Q: The target is a bacterial BRCT domain-containing protein: MKQLGIEPKGEKISAKTRAQLAFAGKTFVLTGTLPSMTREEASAKIEALGGRVTGSVSKKTDYVLAGSEAGSKLEKAKELDVKIIDEAEFRKML

The starting antibody Fv, numbered sequentially along each chain, is: VH: EVKLLESGPGLVQPSQTLSLTCTVSGFSVSRHPVSWVRQPPGKGLEWIAAILPLDVELYNSALKSRLSINRDTSKSQVFLKMNSLQTEDTAIYFCTRQFNVDSPPYWGPGTMVTVSS VL: DIQMTQSPPSLSASLGDKVTITCQASQDVRHWLAWYQQKPGKAPRQLIRYADELGLGTPSRFSGSGSGRDFSFSISNVASEDIASYYCLQEGPPGTFGAGTKLEIK

Predicted starting complex, target first:
């Protein structure tokens, strides 16, 4: 029995979010330091749900996930009216 | 330097199970999606399976009941198994890593699998 | 799965022509569409990513456009080295290729 969103080993991602591939078609940019996960961990969660992490903010970016001391990427997101989320908001989307 | 290389049995009989290995270098198979794509001789490309970070497995719906994908990070390998082979499964099988902002996609050279009695 | 309808299945062009290939997705894929070139016996090469961005090393005579469900790929000034099959791919995941377009030179 093979299904989209099979629970990853050692990670807590909700069955509903996994089953729907919540980030399919979504592009994220990470900036700053997140309170409780590394950028690598956040990237893995995004890609596990079908999303993609890119290095630059553009009009094609869906979310900027911003931690503390976010820099120029946050400014670019504001300039391009890209949605900015924090780790708490990101966790609700998982 | 990113590289992917497929290996497999070459010739198999109908009803047998295909086992393919994608051996990679230059990236971690646990941090990047790896996909399998096949191409029957003279025909188009068909995406068939992928393994994503956190061991999320995705399959082409038409083939899902016969496929399994997994990986061994310590060996830098991704594996594809396909049960109940038919002659229609004759194809070149590629493994590939999708592009991201800082790199193009990478493809292996492909391995030919012939399903014949 | 998302279906991709690619047209035409083949075309024949003279050197210097402009040719256009289209793909239509069964549902909105935003900009997550790529165009690949494949020559006989070779792995596919990505020419266009994100619908309209040139891949690394892609000549500027190749171009892509579209978003959502309707996409186009064009080759201006067709050259003999452009003899190949061309495929769109919606990159999902899971991904789906179009059926392909074979380009021949008259």
């Amino acid at each position: 029995m093979k299904q989209l969103g099979i629970e990853p080993k050692g990670e807590k991602i909700s069955a509903k979010t996994r089953a729907q591939l919540a980030f399919a078609g979504k592009t994220f940019v990470l900036t700053g330091t997140l309170p409780s996960m590394t950028r690598e961990e956040a990237s893995a969660k995004i890609e596990a749900l079908g999303g993609r992490v890119t290095g630059s903010v553009s009009k094609k970016t869906d979310y900027v996930l911003a931690g503390s001391e976010a820099g120029s990427k946050l400014e670019k997101a504001k300039e391009l009216d890209v949605k900015i989320i924090d780790e708490a908001e990101f966790r609700k989307m998982l | 330097e990113v590289k992917l290389l497929e290996s497999g049995p070459g010739l198999v009989q109908p009803s047998q199970t295909l086992s393919l290995t994608c051996t990679v270098s230059g990236f971690s198979v646990s941090r990047h999606p790896v996909s399998w794509v096949r191409q029957p001789p003279g025909k188009g490309l068909e995406w068939i399976a992928a393994i994503l970070p956190l061991d999320v497995e995705l399959y082409n719906s038409a083939l899902k009941s016969r496929l399994s994908i997994n990986r061994d990070t310590s060996k830098s390998q991704v594996f594809l198994k396909m049960n109940s082979l038919q002659t229609e499964d004759t194809a070149i099988y590629f493994c590939t890593r999708q592009f991201n902002v800082d790199s193009p996609p990478y493809w292996g050279p492909g391995t030919m699998v012939t399903v014949s009695s | 799965d998302i279906q991709m309808t690619q047209s035409p299945p083949s075309l024949s062009a003279s050197l210097g022509d402009k040719v256009t290939i289209t793909c239509q997705a069964s549902q909105d894929v935003r900009h997550w569409l790529a165009w690949y070139q494949q020559k006989p016996g070779k792995a596919p090469r990505q020419l266009i990513r994100y619908a309209d961005e040139l891949g690394l090393g892609t000549p500027s005579r190749f171009s892509g456009s579209g978003s959502g469900r309707d996409f186009s790929f064009s080759i201006s000034n067709v050259a003999s080295e452009d003899i190949a099959s061309y495929y769109c791919l919606q990159e999902g995941p899971p991904g789906t290729f179009g059926a392909g377009t074979k380009l021949e030179i008259k």

A: Every structure and binding outcome here comes from computation rather than experiment.

Q: Is this binder improved by heavy-chain D55E, L58Y and F99R?

A: It appears not; predicted binding worsens sharply, and the starting design remains the baseline. Originally, heavy-chain D55 grazes target K9, L58 rests against target L21, and F99 against target R52. Arginine might repel R52, but the candidate has no reliable pose to check.

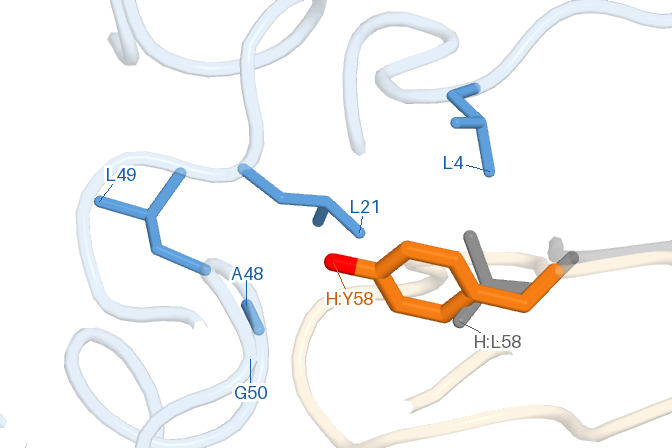
Heavy-chain L58Y overlaid on the earlier pose near target L21 and A48, with the old side chain gray, the new orange and target residues blue. The close-ups each come from a single predicted structure, whose polar contacts are dashed; only those that persist from model to model count as bonds in the text.

Q: Do heavy-chain E57K and V101G with light-chain W32F make it bind better?

A: Yes, predicted binding goes up, and this becomes the baseline. In CDR-H3, G101 trades valine's contact with target T54 for a backbone-to-backbone hydrogen bond with target V53, perhaps because glycine lets the loop approach. The smaller light-chain F32 lies against target G25 and T27, giving up tryptophan's wider contacts and hydrogen bond. Position 57 makes no lasting contact either way. The pose shifts, and heavy-chain N100 gains a hydrogen bond to target E47. No substitution can be credited alone.

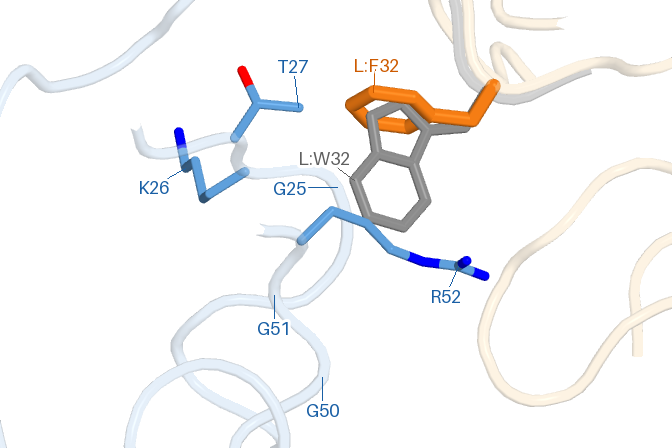
Light-chain W32F beside target G25, K26, T27 and R52.

Q: Before I order heavy-chain P33I, P53A and D102S, do they hurt?

A: Yes, predicted binding suffers badly. In the baseline, both prolines lean on the target helix, P33 at E47 and P53 at A44 and E47, while D102 skims target G55. Replacing them may loosen the loops, but the candidate cannot be placed reliably.

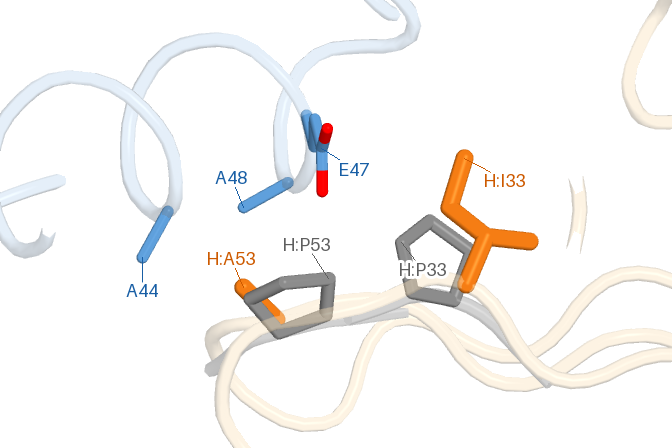
Heavy-chain P53A and P33I overlaid on the earlier pose near target A44, E47 and A48.

Q: Is light-chain E91W an improvement?

A: It appears not; predicted binding worsens. This CDR-L3 glutamate forms a salt bridge with target R52. Tryptophan lies against R52 and makes a backbone hydrogen bond, but apparently cannot replace the charge pairing. Heavy-chain R31 also loses contact with target E40.

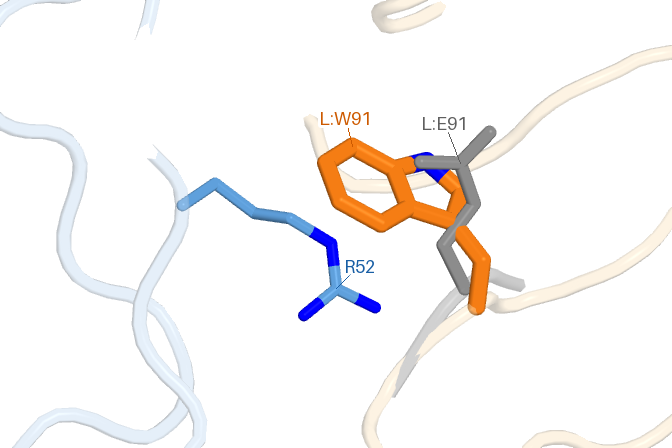
Light-chain E91W beside target R52.

Q: Does heavy-chain P33I alone help?

A: No, predicted binding stays about the same, so the baseline stands. Proline sits against target E47, whereas isoleucine only brushes E47 and R52, and heavy-chain R31 leaves target E40. P33I alone therefore doesn't explain the earlier triple's collapse.

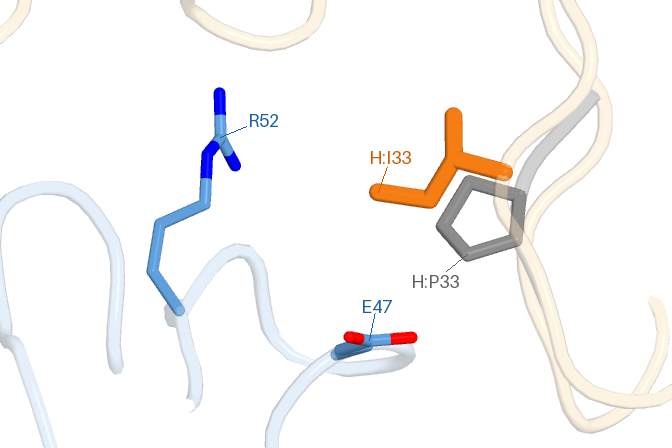
Heavy-chain P33I near target E47 and R52.

Q: Would light-chain E53Q hurt?

A: No, it is predicted to be essentially neutral, and isn't kept. Glutamine gives up this CDR-L2 position's salt bridge with target K60. The pose shifts, losing hydrogen bonds from heavy-chain N100 and G101 and light-chain Y50. New ones, from heavy-chain D102 to target G55 and light-chain G92 to target R52, may compensate.

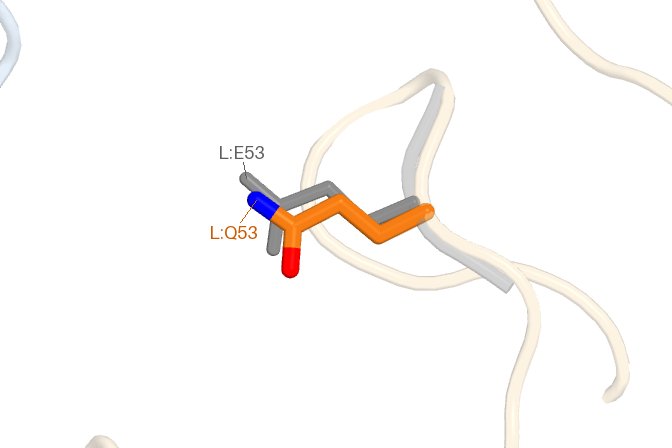
Light-chain E53Q, with the old binder overlaid on the new pose and no target residue near enough to draw.

Q: Is the binder improved by heavy-chain V56I with light-chain E53N and P93A?

A: It appears not; predicted binding falls steeply. In the baseline, V56 touches target R18 and A48, E53 pairs with target K60, and P93 rests on target G50. Since E53Q is tolerated, charge loss alone seems an unlikely cause, but no dependable pose emerges to explain the drop.

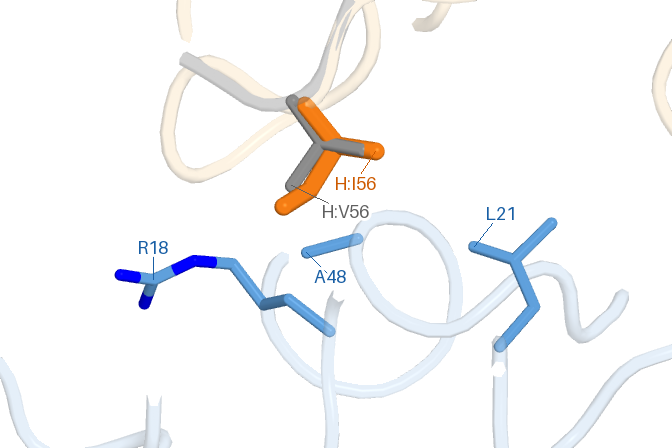
Heavy-chain V56I overlaid on the earlier pose near target R18, L21 and A48.

Q: Does light-chain R30D make it bind better?

A: No, it is predicted to bind far worse. This CDR-L1 arginine forms a salt bridge with target D62 and a hydrogen bond to the backbone of target G25, though it sits near the positive target K26. Aspartate loses both bonds and puts negative charge beside D62, probably turning attraction into repulsion.

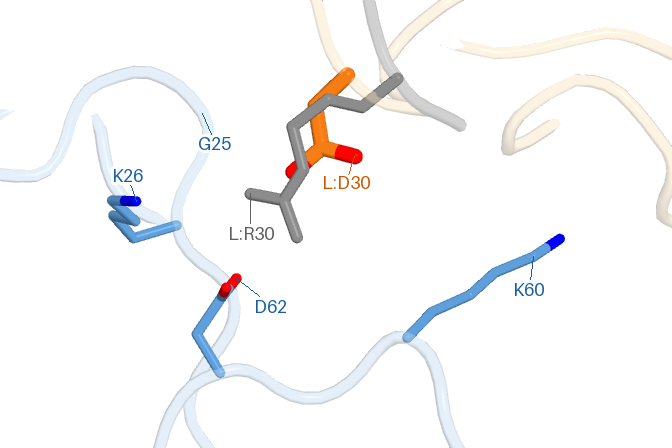
Light-chain R30D among target G25, K26, K60 and D62.

Q: Before I order heavy-chain V56K and G101N with light-chain R30L, do they hurt?

A: Yes, predicted binding suffers greatly, and no trustworthy pose results. Leucine cannot make R30's salt bridge, lysine brings positive charge where V56 meets target R18, and asparagine might crowd G101's backbone bond to target V53. Any of these could contribute.

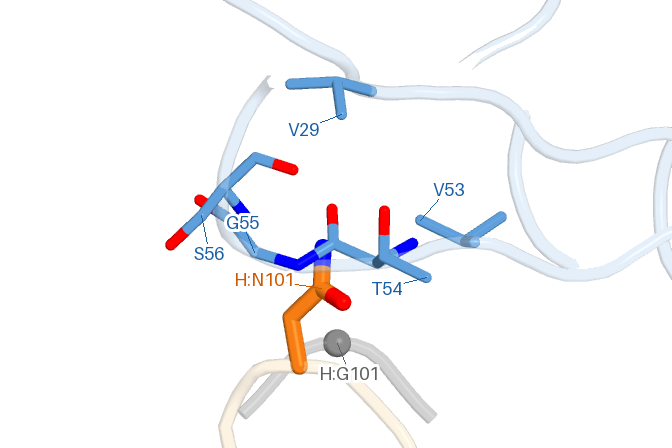
Heavy-chain G101N overlaid on the earlier pose near target V53, T54 and G55.

Q: Is the binder improved by heavy-chain N100R and S103E with light-chain H31F?

A: It appears so; predicted binding rises, making this the baseline. In CDR-H3, R100 replaces asparagine's hydrogen bond to target E47 with a salt bridge, and its long side chain also lies along target S43 and V53. Light-chain F31 keeps histidine's contact with target K60 and adds T27. Position 103 stays clear of the target, and heavy-chain V56 leaves target A48. The charge pair and added packing plausibly help, though neither is tested alone.

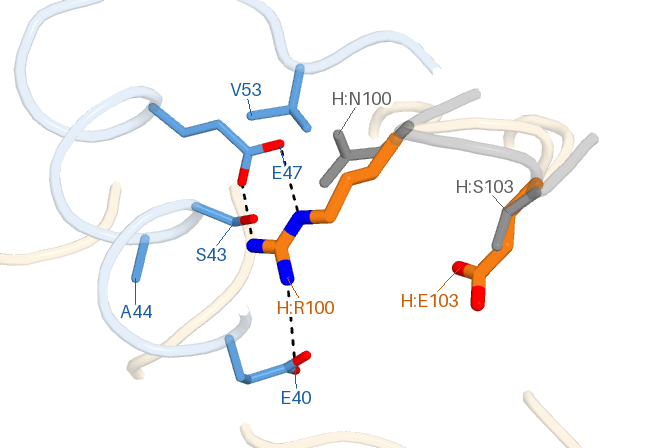
Heavy-chain N100R and S103E, with target S43, E47 and V53.

Q: Does heavy-chain H32Y strengthen binding?

A: No, predicted binding stays about the same, and histidine remains. Either ring at this CDR-H1 position only grazes target E40 and E47.

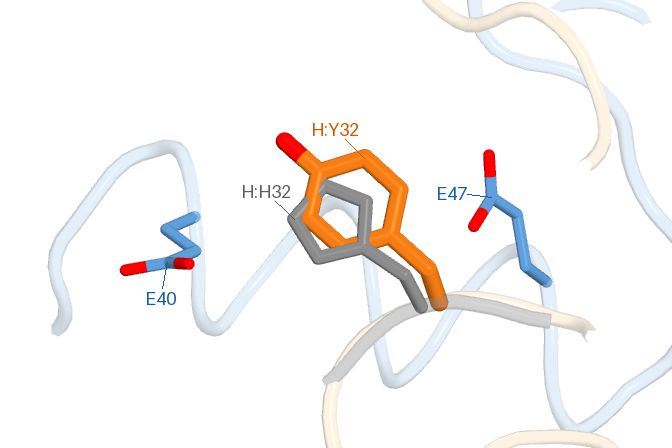
Heavy-chain H32Y near target E40 and E47.

Q: Would heavy-chain S28P and F99Y with light-chain F31Y hurt?

A: No, they are essentially neutral in the prediction, and aren't kept. P28 just reaches target E40, which serine doesn't, and Y99 skims target E47 and R52 as phenylalanine does. Y31 keeps target K60 but loses T27. Heavy-chain L54 picks up target I13 and light-chain F32 target K26, perhaps offsetting that loss.

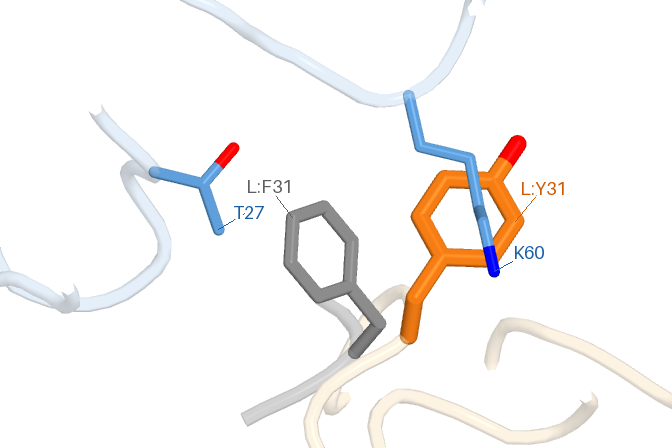
Light-chain F31Y beside target T27 and K60.

Q: Is the binder improved by heavy-chain P33T, P53R and D102G?

A: It appears not; predicted binding worsens greatly. T33 loses proline's contact with target E47, and G102 loses aspartate's faint touch on target G55. R53 gains salt bridges with target E40 and E47 while giving up A48. But the pose shifts: heavy-chain R100 leaves target S43 and V53, and Q98 loses its hydrogen bond to target R52. The new charge pairs may come at the cost of overall fit.

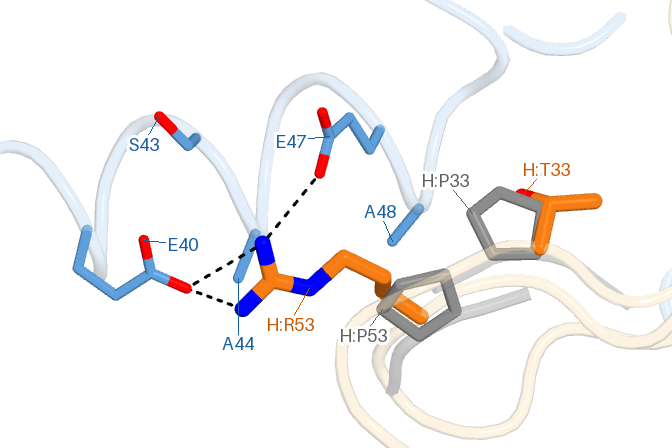
Heavy-chain P53R and P33T near target E40, A44 and E47, with the old binder overlaid on the new pose.

Q: Does heavy-chain P33I help on the current baseline?

A: No, predicted binding again stays about the same, so proline remains. Isoleucine now keeps the contact with target E47. The pose shifts, with heavy-chain L52 and P53 leaving target A48 and Q98 losing its hydrogen bond to target R52, while heavy-chain L58 reaches target I13 and light-chain G92 bonds to R52. The exchanges seem to balance.

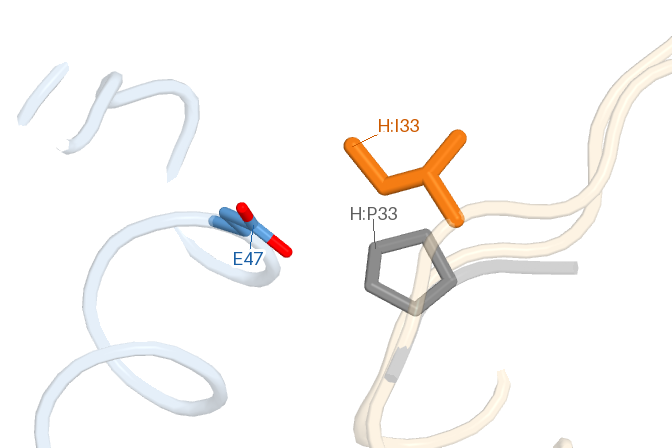
Heavy-chain P33I beside target E47.

Q: Before I order heavy-chain F99S, does it hurt?

A: No, it is predicted to help, and becomes the baseline. Phenylalanine only brushes target E47 and R52, and serine only E47. Heavy-chain Q98 also loses its hydrogen bond to R52, so the contacts don't explain the gain. Shedding a bulky, little-used ring may let CDR-H3 settle.

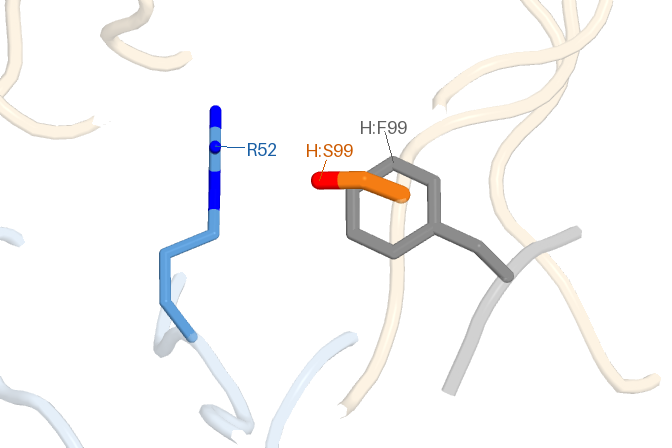
Heavy-chain F99S near target R52.

Q: Is the binder improved by heavy-chain P53E, K57H and R100E?

A: It appears not; predicted binding drops sharply. Both glutamates sit near target E47, probably repelling it. E100 loses arginine's salt bridge and packing, and E53 keeps target A44 and E47 but loses A48. The pose shifts, and H57 hydrogen-bonds to the backbone of target G10, where lysine has no contact. Heavy-chain P33 and Q98 and light-chain P93 also lose their packing.

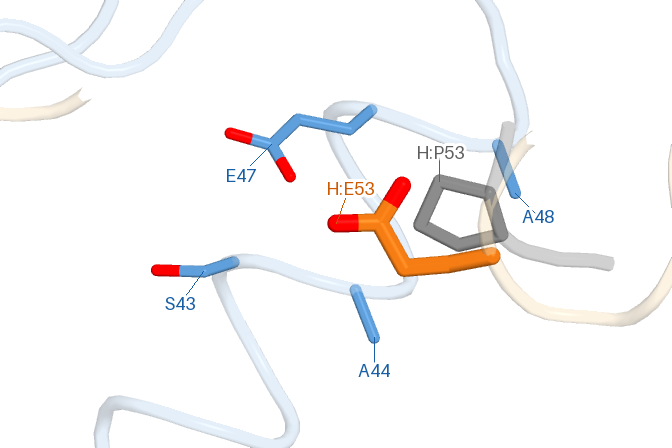
Heavy-chain P53E near target A44, E47 and A48.

Q: Which design is best overall?

A: The F99S baseline, which also carries heavy-chain E57K, N100R, V101G and S103E and light-chain H31F and W32F. It is predicted to bind far better than the start, with a confidently modelled interface.

Its sequence is: VH: EVKLLESGPGLVQPSQTLSLTCTVSGFSVSRHPVSWVRQPPGKGLEWIAAILPLDVKLYNSALKSRLSINRDTSKSQVFLKMNSLQTEDTAIYFCTRQSRGDEPPYWGPGTMVTVSS VL: DIQMTQSPPSLSASLGDKVTITCQASQDVRFFLAWYQQKPGKAPRQLIRYADELGLGTPSRFSGSGSGRDFSFSISNVASEDIASYYCLQEGPPGTFGAGTKLEIK

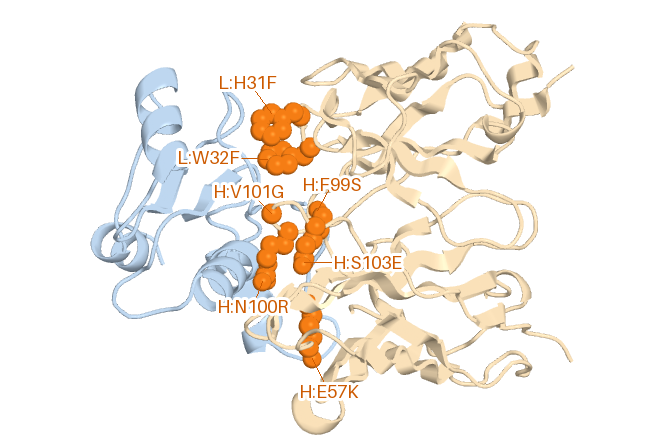
The final complex, with the target pale blue, the binder pale orange and side chains that differ from the start as orange spheres.

Q: What does this target want from a binder?

A: The predictions favor matched charges, most clearly light-chain R30 against target D62 and light-chain E91 against target R52. On the acidic helix, heavy-chain R100 pairs with target E47 and R31 with target E41. Light-chain D52 and E53 meet target K60, though E53's charge appears dispensable.

They also favor compact heavy-chain residues: P53 and L54 against the helix, serine at 99, and G101, whose backbone bonds to target V53. Heavy-chain position 33 accepts proline or isoleucine. Light-chain F31 and F32 supply aromatic packing around target T27, and P93 covers target G50. Several of these preferences rest on grouped substitutions or contacts alone.

The predictions argue against acidic side chains near target D62 or E47, and against trading light-chain E91's charge for bulk. Every candidate replacing heavy-chain P53 fares much worse, though always alongside other substitutions, and even added salt bridges there bring no rescue.